A tryptophan on a helix of the target, a DUF4034 domain-containing protein from Pseudomonadota, lay against the third helix of a 69-residue minibinder.

Target sequence: MSYSTVIKVWPGEKSEEDEELRNGWGSGPVIWNDMAMKYLGLPAHQYMMKIDSLWPLANRLDIPYHHRAVLAMTYDRMYVKREHYALAADCIRKYLTDFPADDRYVNHWPRIAEIFESSPECPAIGLWLTSVCENPFLGEWDEETEDYKQPDWSRYWSLFDDLDASESGAA

Starting binder: GAEEAYRQVREIIEKYSNGPTEEDIQKVHDEIIAIIENNPDLTPDEADDLYEMLAQYLKEHMKGYGDKR

The two are predicted to dock like this:
């Protein structure tokens, strides 16, 4: 049994696990499969064997912004700031129009869009979508405090600020 | 049904658990995907379990799997 977890993020300070979306294959894998089929020309369900080729797709400016945004939401160290929640939901809704859900399979992206539309009060939202990997918003275990350290927040970034910088060609 | 799919997946993983080649890993992936896709009786939870077993296998044997940035 796997989960995808919505993470409340206070960048530079902390993170908290929030809603668990049961069946983790209805989150990241949906996007990875869609994007691999459309932009890498792979057969269905072959994205895992070419996973390193997926991540650069968010930087290909010939790919629609909303496709790049939704793919980037699946990255480990990106978060969506509160001022971008409505934009995130809009990107997800447009994505789902372009990649219609197969009702044979779980697809959590409508619920993820709803979460953004609800305008949660936390300053940012991240996603922990790969159940076999550790929570990307936690640092190392600290023996002295008997708690997890904060991650190195300098390696984390605001998704839409990053995409907008790429779109403008800003170096 | 589901019981047989779990047994088949466990057998495939065990067969290729010790030093699999890249070809072996591709074969494990394709066979497990086929078991899931060709078994209409699997509930979504059962399919999720089998996908999780595959993902765990790939994490253990594929360099860089799960590092999404």
């Amino acid at each position: 049994m796997s989960y995808s977890t919505v993470i409340k993020v206070w960048p530079g300070e902390k993170s908290e696990e929030d809603e668990e979306l049961r069946n983790g294959w209805g989150s990241g894998p949906v996007i990875w499969n869609d994007m691999a089929m459309k932009y890498l020309g792979l057969p269905a369900h072959q994205y895992m064997m070419k996973i390193d080729s997926l991540w650069p797709l968010a930087n290909r400016l010939d790919i629609p912004y909303h496709h790049r945004a939704v793919l980037a939401m699946t990255y480990d160290r990106m978060y969506v700031k509160r001022e971008h929640y409505a934009l995130a939901a809009d990107c997800i809704r447009k994505y789902l129009t372009d990649f219609p859900a197969d009702d044979r399979y779980v697809n959590h992206w409508p619920r993820i869009a709803e979460i953004f539309e609800s305008s949660p009060e936390c300053p940012a939202i991240g996603l922990w979508l790969t159940s076999v990997c550790e929570n990307p918003f936690l640092g190392e275990w600290d023996e002295e405090t008997e708690d997890y350290k904060q991650p190195d927040w300098s390696r984390y970034w605001s998704l839409f600020d990053d995409l907008d910088a790429s779109e403008s060609g800003a170096a | 049904g589901a019981e047989e799919a779990y047994r088949q997946v466990r057998e495939i993983i065990e067969k290729y658990s010790n030093g699999p080649t890249e070809e072996d890993i591709q074969k494990v992936h394709d066979e497990i995907i086929a078991i899931i896709e060709n078994n209409p009786d699997l509930t979504p939870d059962e399919a999720d379990d089998l996908y999780e077993m595959l993902a765990q296998y790939l994490k253990e044997h594929m360099k860089g799997y799960g590092d999404k940035r």

That tryptophan, W25, met binder residues D48, Y51 and A55. The binder's second helix rested on target H45, M48 and M49, while its tail reached target W55 and D76. All structures and effects described here were computed, and none was confirmed by experiment. Each design was made from, and compared with, the best one so far, called the reference.

## Design 1: Y6K

Under Y6K, predicted affinity moved upward. Neither tyrosine nor lysine at this first-helix position kept in touch with the target. Distant contacts shifted, including a new hydrogen bond from the backbone of binder I36 to target R104, but nothing local explained the gain. The mutation was carried forward.

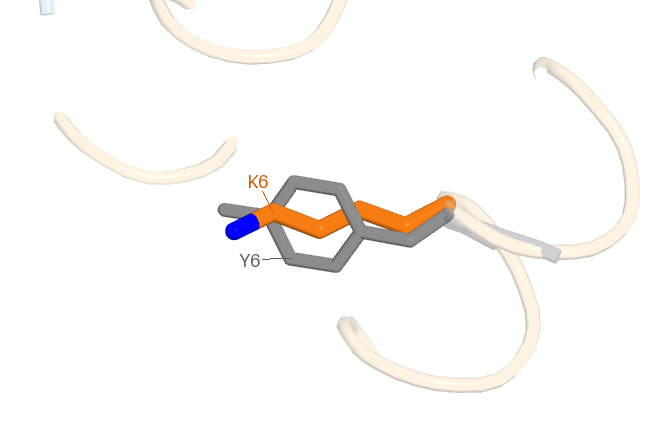
Y6K, with the old side chain gray and the new orange; target residues, otherwise blue, were too distant to draw. Only one of the repeated predictions is pictured each time, with dashes for its possible hydrogen bonds; the text goes by what most predictions agree on, which may be fewer bonds.

## Design 2: H29F/Y51F/G66L

Computed affinity after H29F/Y51F/G66L stood above that of the reference. On the second helix, F29 added target H45 to its packing against Q46, M48 and M49. On the third, F51 kept target W25 and gained H45 and Y105. In the tail, L66 settled against target I51 and C133, where glycine had offered little. Broader nonpolar contact plausibly helped, though no single mutation could be credited. All three were kept.

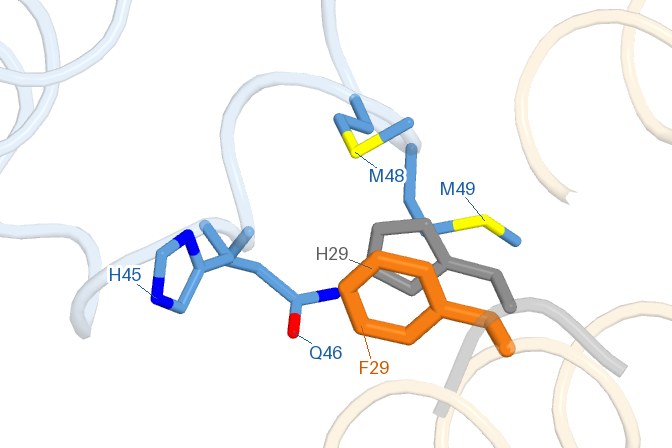
H29F beside target H45, Q46, M48 and M49.

## Design 3: F51Y/E52D/D67R

F51Y/E52D/D67R was predicted to leave the binder holding the target less tightly. Y51 exchanged target Y105 for M48. The shorter D52 kept a hydrogen bond to target W25 but bonded to S2 in place of S131, and tail residue R67 gained a bond from its backbone to target W55. These new contacts evidently did not offset the losses, and the design was dropped.

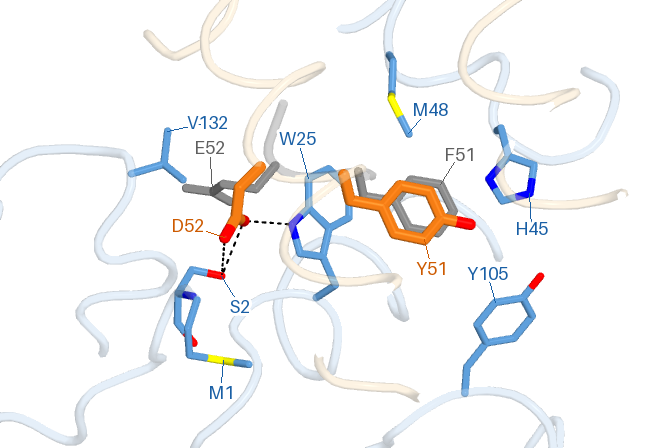
E52D and F51Y among target M1, S2, W25, H45, M48, Y105 and V132.

## Design 4: D48L/D49F/L66W

Under D48L/D49F/L66W, modelled affinity fell steeply, and the binder could not be placed reliably. In the reference, third-helix residues D48 and D49 had hydrogen-bonded to target S2 and M1, which nonpolar side chains cannot do. That loss was a likely cause, although tryptophan might also have crowded target I51 and C133.

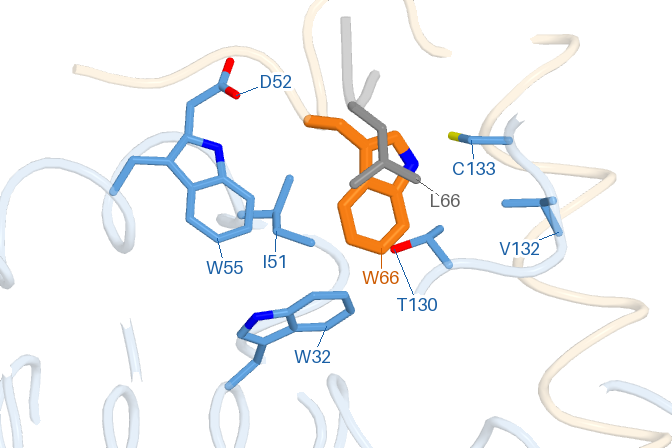
L66W, laid onto the earlier pose, near target W32, I51, W55 and C133.

## Design 5: Q56L

Predicted affinity after Q56L stood about level with that of the reference. Glutamine and leucine both leaned from the third helix onto target V132, so the amide appeared dispensable and the extra hydrophobicity of little use. The mutation was not retained.

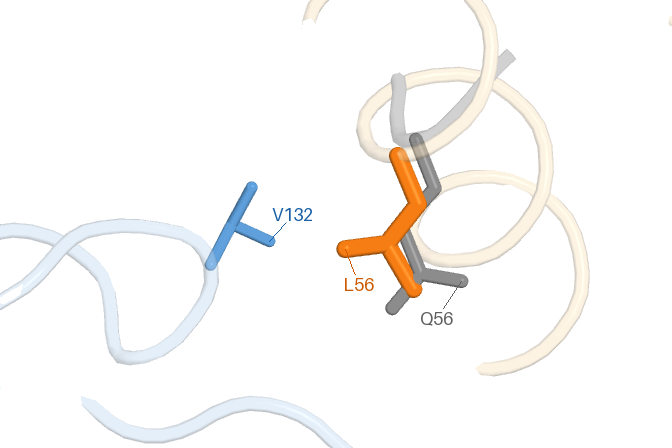
Q56L next to target V132.

## Design 6: G19N/F29H/M62R

G19N/F29H/M62R was expected to leave binding about as tight as before. Loop position 19 stayed clear of the target. H29 gave up packing against target H45, while R62 packed against target M49 and bonded to its backbone, where methionine had only grazed it. The changes may have cancelled, or each may have mattered little. The reference stayed.

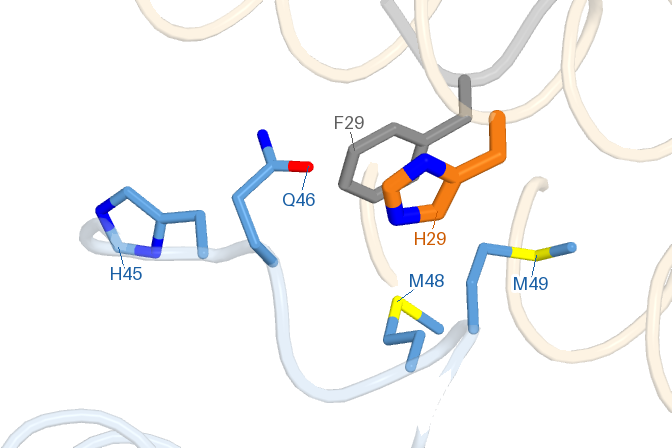
F29H beside target H45, Q46, M48 and M49.

## Design 7: E37R/D45Y/D49L

Under E37R/D45Y/D49L, computed affinity dropped sharply, and no dependable complex emerged. Binder E37 had been marginal to the interface, but D45 had formed a salt bridge with target R22, and D49 a hydrogen bond with the backbone of target M1. Removing those third-helix carboxylates seemed the likelier source of damage.

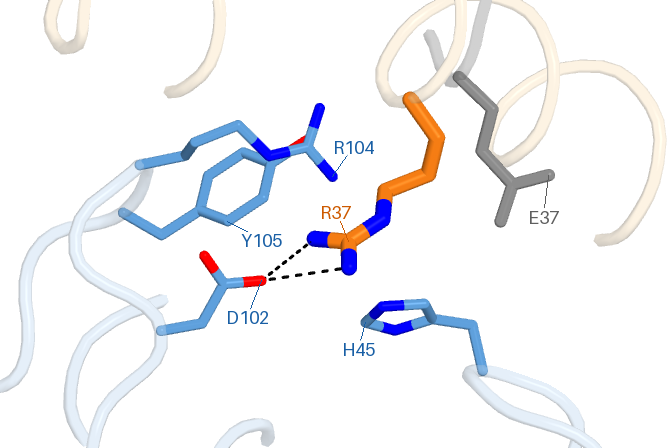
E37R with target H45, D102, R104 and Y105.

## Design 8: F29D/M62R/L66R

Modelled affinity after F29D/M62R/L66R stood far below that of the reference. Of the target residues the phenylalanine had covered, D29 retained only M48. R66 left target I51 and C133 for W32 and a salt bridge with D76, while R62 made only glancing contact. Since design 6 had tolerated M62R, suspicion fell on the charges placed at positions 29 and 66, which had faced largely nonpolar surfaces.

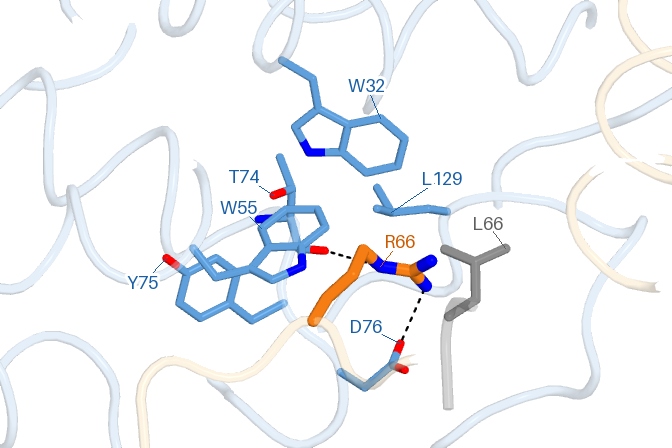
L66R, with the old binder laid onto the new pose, near target W32, W55 and D76.

## Design 9: L54V

L54V was predicted to leave the binder attached far less tightly. Leucine had reached from the third helix to target M48, and valine, a carbon shorter, made no lasting contact. The penalty belonged to this mutation alone. Lost packing on the methionine was the simplest explanation, though valine's poorer fit in helices may have contributed.

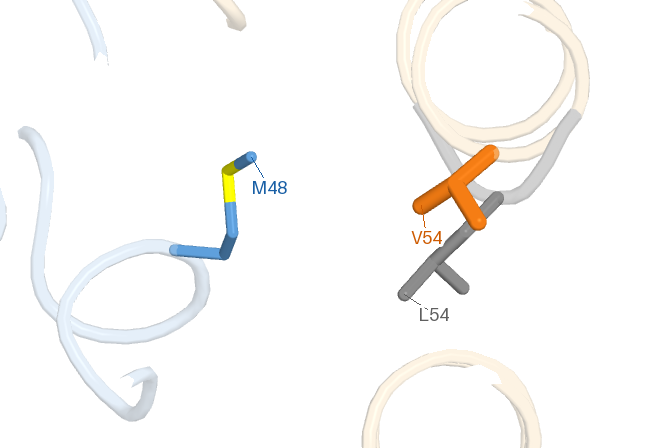
L54V opposite target M48.

## Design 10: D48F/L58F/R69Y

Under D48F/L58F/R69Y, expected affinity plunged, leaving no trustworthy binding geometry. Binder D48 had fitted among target M1, N23 and W25 while bonding to S2, L58 had rested on target M48 and M49, and R69 had been only loosely engaged. As in design 4, a large loss accompanied a hydrophobic replacement of D48, but neither design isolated it.

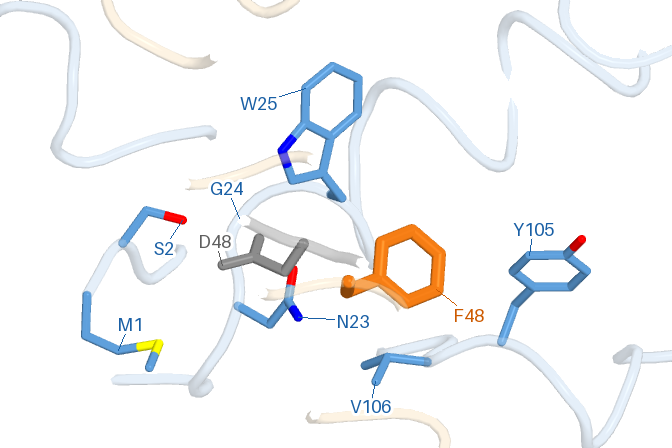
D48F among target M1, S2, N23, G24, W25, Y105 and V106.

## Design 11: E31Q

Computed affinity after E31Q roughly matched that of the reference. This second-helix position made no sustained target contact as acid or amide, which probably explained the indifference. Binder F51 lost its packing against target Y105 at no evident cost. The mutation was set aside.

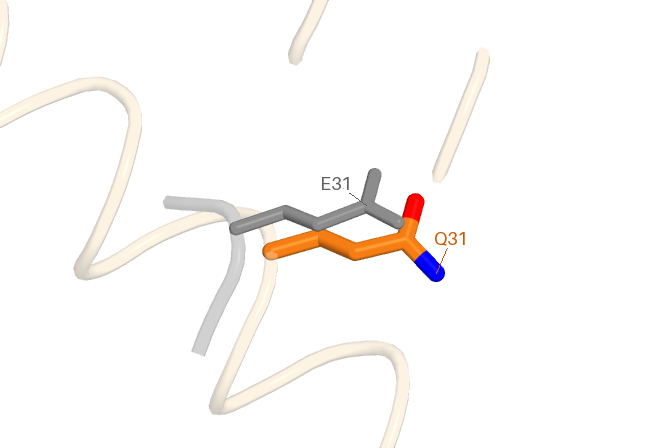
E31Q, with no target residue near enough to draw.

## Design 12: I25V/E52N/A55L

I25V/E52N/A55L left the binder with a much weaker predicted hold. V25 lost a faint contact with target M49, and N52 bonded to target S2 instead of W25 and S131. Binder A55 had sat against target W25, whereas the larger leucine met V132. Binder F29 also slipped off target Q46 and M49. Bulk beside the tryptophan may have displaced the helices, although the other mutations could not be cleared.

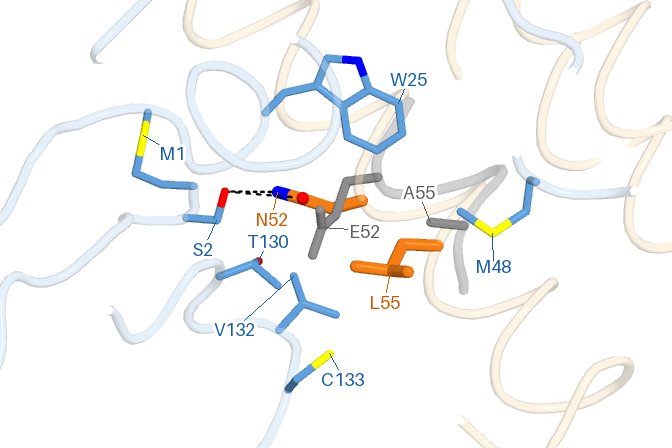
E52N and A55L near target M1, S2, W25, M48 and V132.

## Design 13: I33Y

Under I33Y, modelled affinity hardly moved. The second-helix tyrosine preserved packing against target H45 and added a hydrogen bond to W25. Meanwhile, binder F29 shifted from target Q46 and M49 to W25 and Y47. This looked like an even trade, and the reference was unchanged.

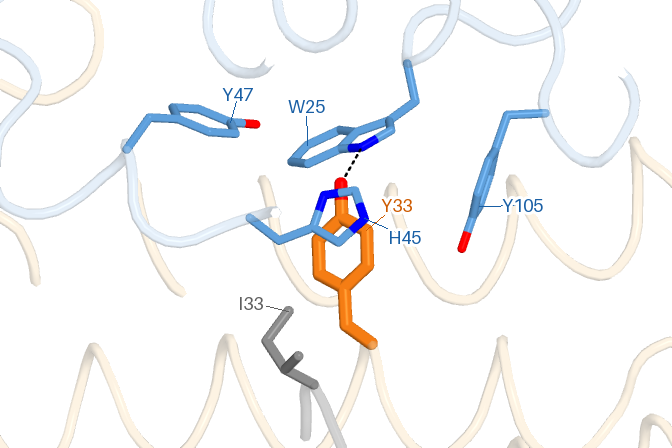
I33Y with target W25, H45, Y47 and Y105.

## Design 14: E37F/E52V/R69P

Predicted affinity after E37F/E52V/R69P stood about level with that of the reference. F37 firmed up a slight contact with target H45. P69 did likewise in the tail, packing against target W55 and Y75 and forming backbone bonds with D76 and R77. V52 touched target S2 and V132 but lost the bonds to W25 and S131, suggesting that these were dispensable or compensated. The design was not adopted.

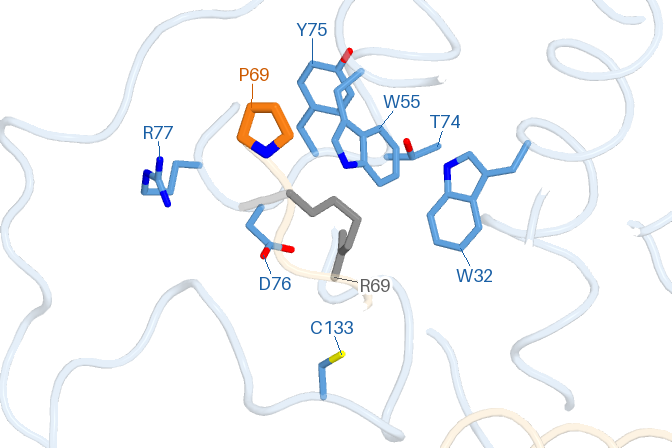
R69P near target W55, Y75, D76 and R77.

## Design 15: I25K/Q56L/E60K

I25K/Q56L/E60K was predicted to leave the binder gripping the target more tightly. Local contacts did not explain why: position 25 still skimmed target M49, position 56 still met target V132, and position 60 remained out of contact. Elsewhere, binder R69 gained packing against target Y75. Q56L alone had been neutral, so the lysines or the combination were presumably responsible, perhaps through distant attraction to an acidic target. This design became the reference.

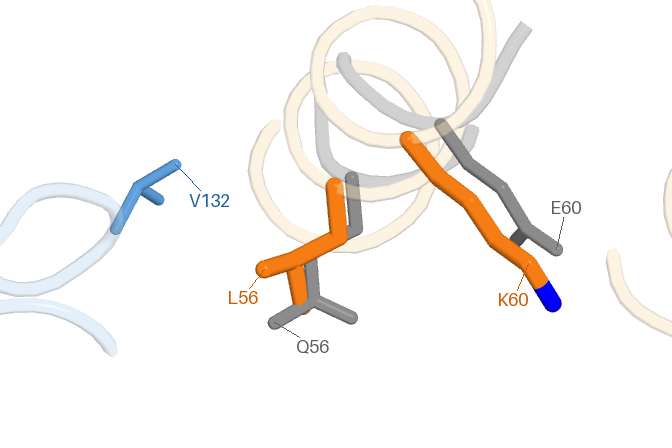
Q56L and E60K with target V132.

## Design 16: F51W/L58M/K68E

Under F51W/L58M/K68E, computed affinity moved downward. W51 traded target Y105 for M48, and M58 lost target M49. The greatest change in contacts came in the tail, where K68 had lain among target W32, W55, T74 and Y75 and paired with D76. Glutamate abandoned that pocket for a salt bridge with target R155. Charge reversal was a plausible cause, though it was not tested alone.

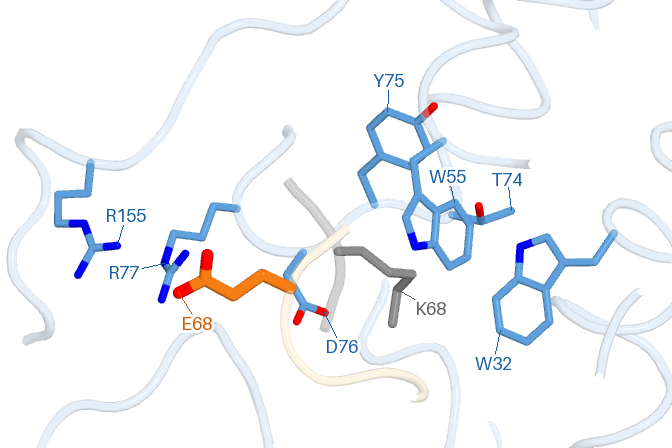
K68E with target W32, W55, T74, Y75, D76, R77 and R155.

## Design 17: E37R

Expected affinity after E37R stood about even with that of the reference. Glutamate had merely brushed target H45 and R104, while arginine bonded to the backbone of target A44 without apparent benefit. The mutation was not kept. Although made on a later reference, it strengthened the inference that D45Y/D49L had caused the loss in design 7.

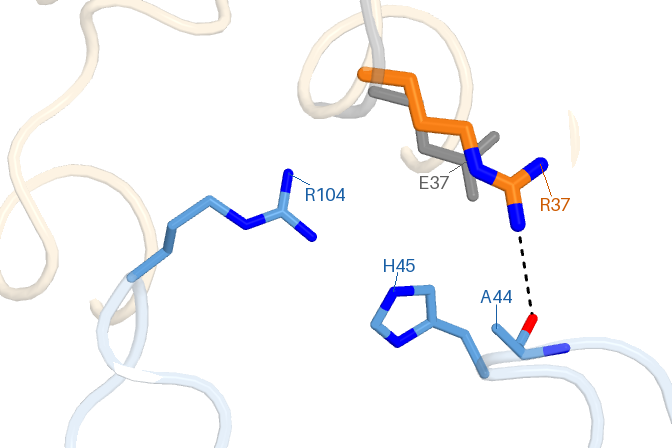
E37R beside target A44, H45 and R104.

## The resulting binder

Design 15 was the best overall. It carried Y6K/I25K/H29F/Y51F/Q56L/E60K/G66L, with a confidently modelled interface and a predicted affinity far above that of the starting binder.

Final binder: GAEEAKRQVREIIEKYSNGPTEEDKQKVFDEIIAIIENNPDLTPDEADDLFEMLALYLKKHMKGYLDKR

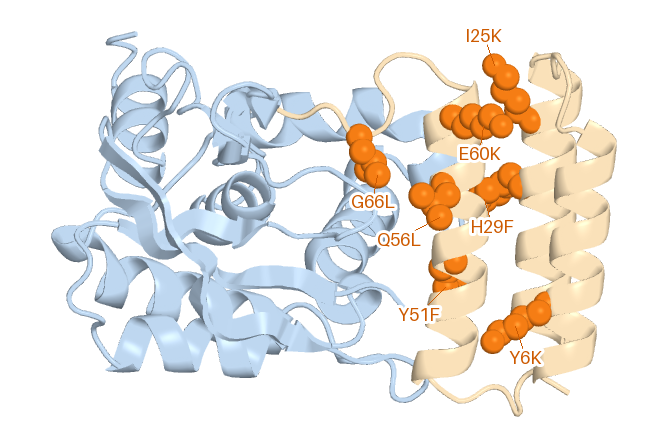
The final complex, with the target pale blue, the binder pale orange and side chains that differ from the start as orange spheres.

The predictions favored a binder with acidic side chains early in its third helix, where D45, D48 and D49 engaged target R22, S2 and M1. They also favored nonpolar cover: binder F29, L54 and L58 around target M48, binder F51 and a small A55 against target W25, and binder L66 on target I51 and C133. In the tail, K68 appeared suited to a target pocket that combined aromatic walls with the charge of D76. Lysines at binder positions 6, 25 and 60 accompanied gains that direct contacts did not explain, while positions 31, 33, 37 and 56 tolerated the single mutations tried.

The clearest thing to avoid, by the same predictions, was shortening binder L54 to valine. With less certainty, because the mutations came in groups, they also disfavored hydrophobic replacements for the binder's third-helix aspartates, charges at positions 29 and 66, added bulk at 55 and an acid at 68.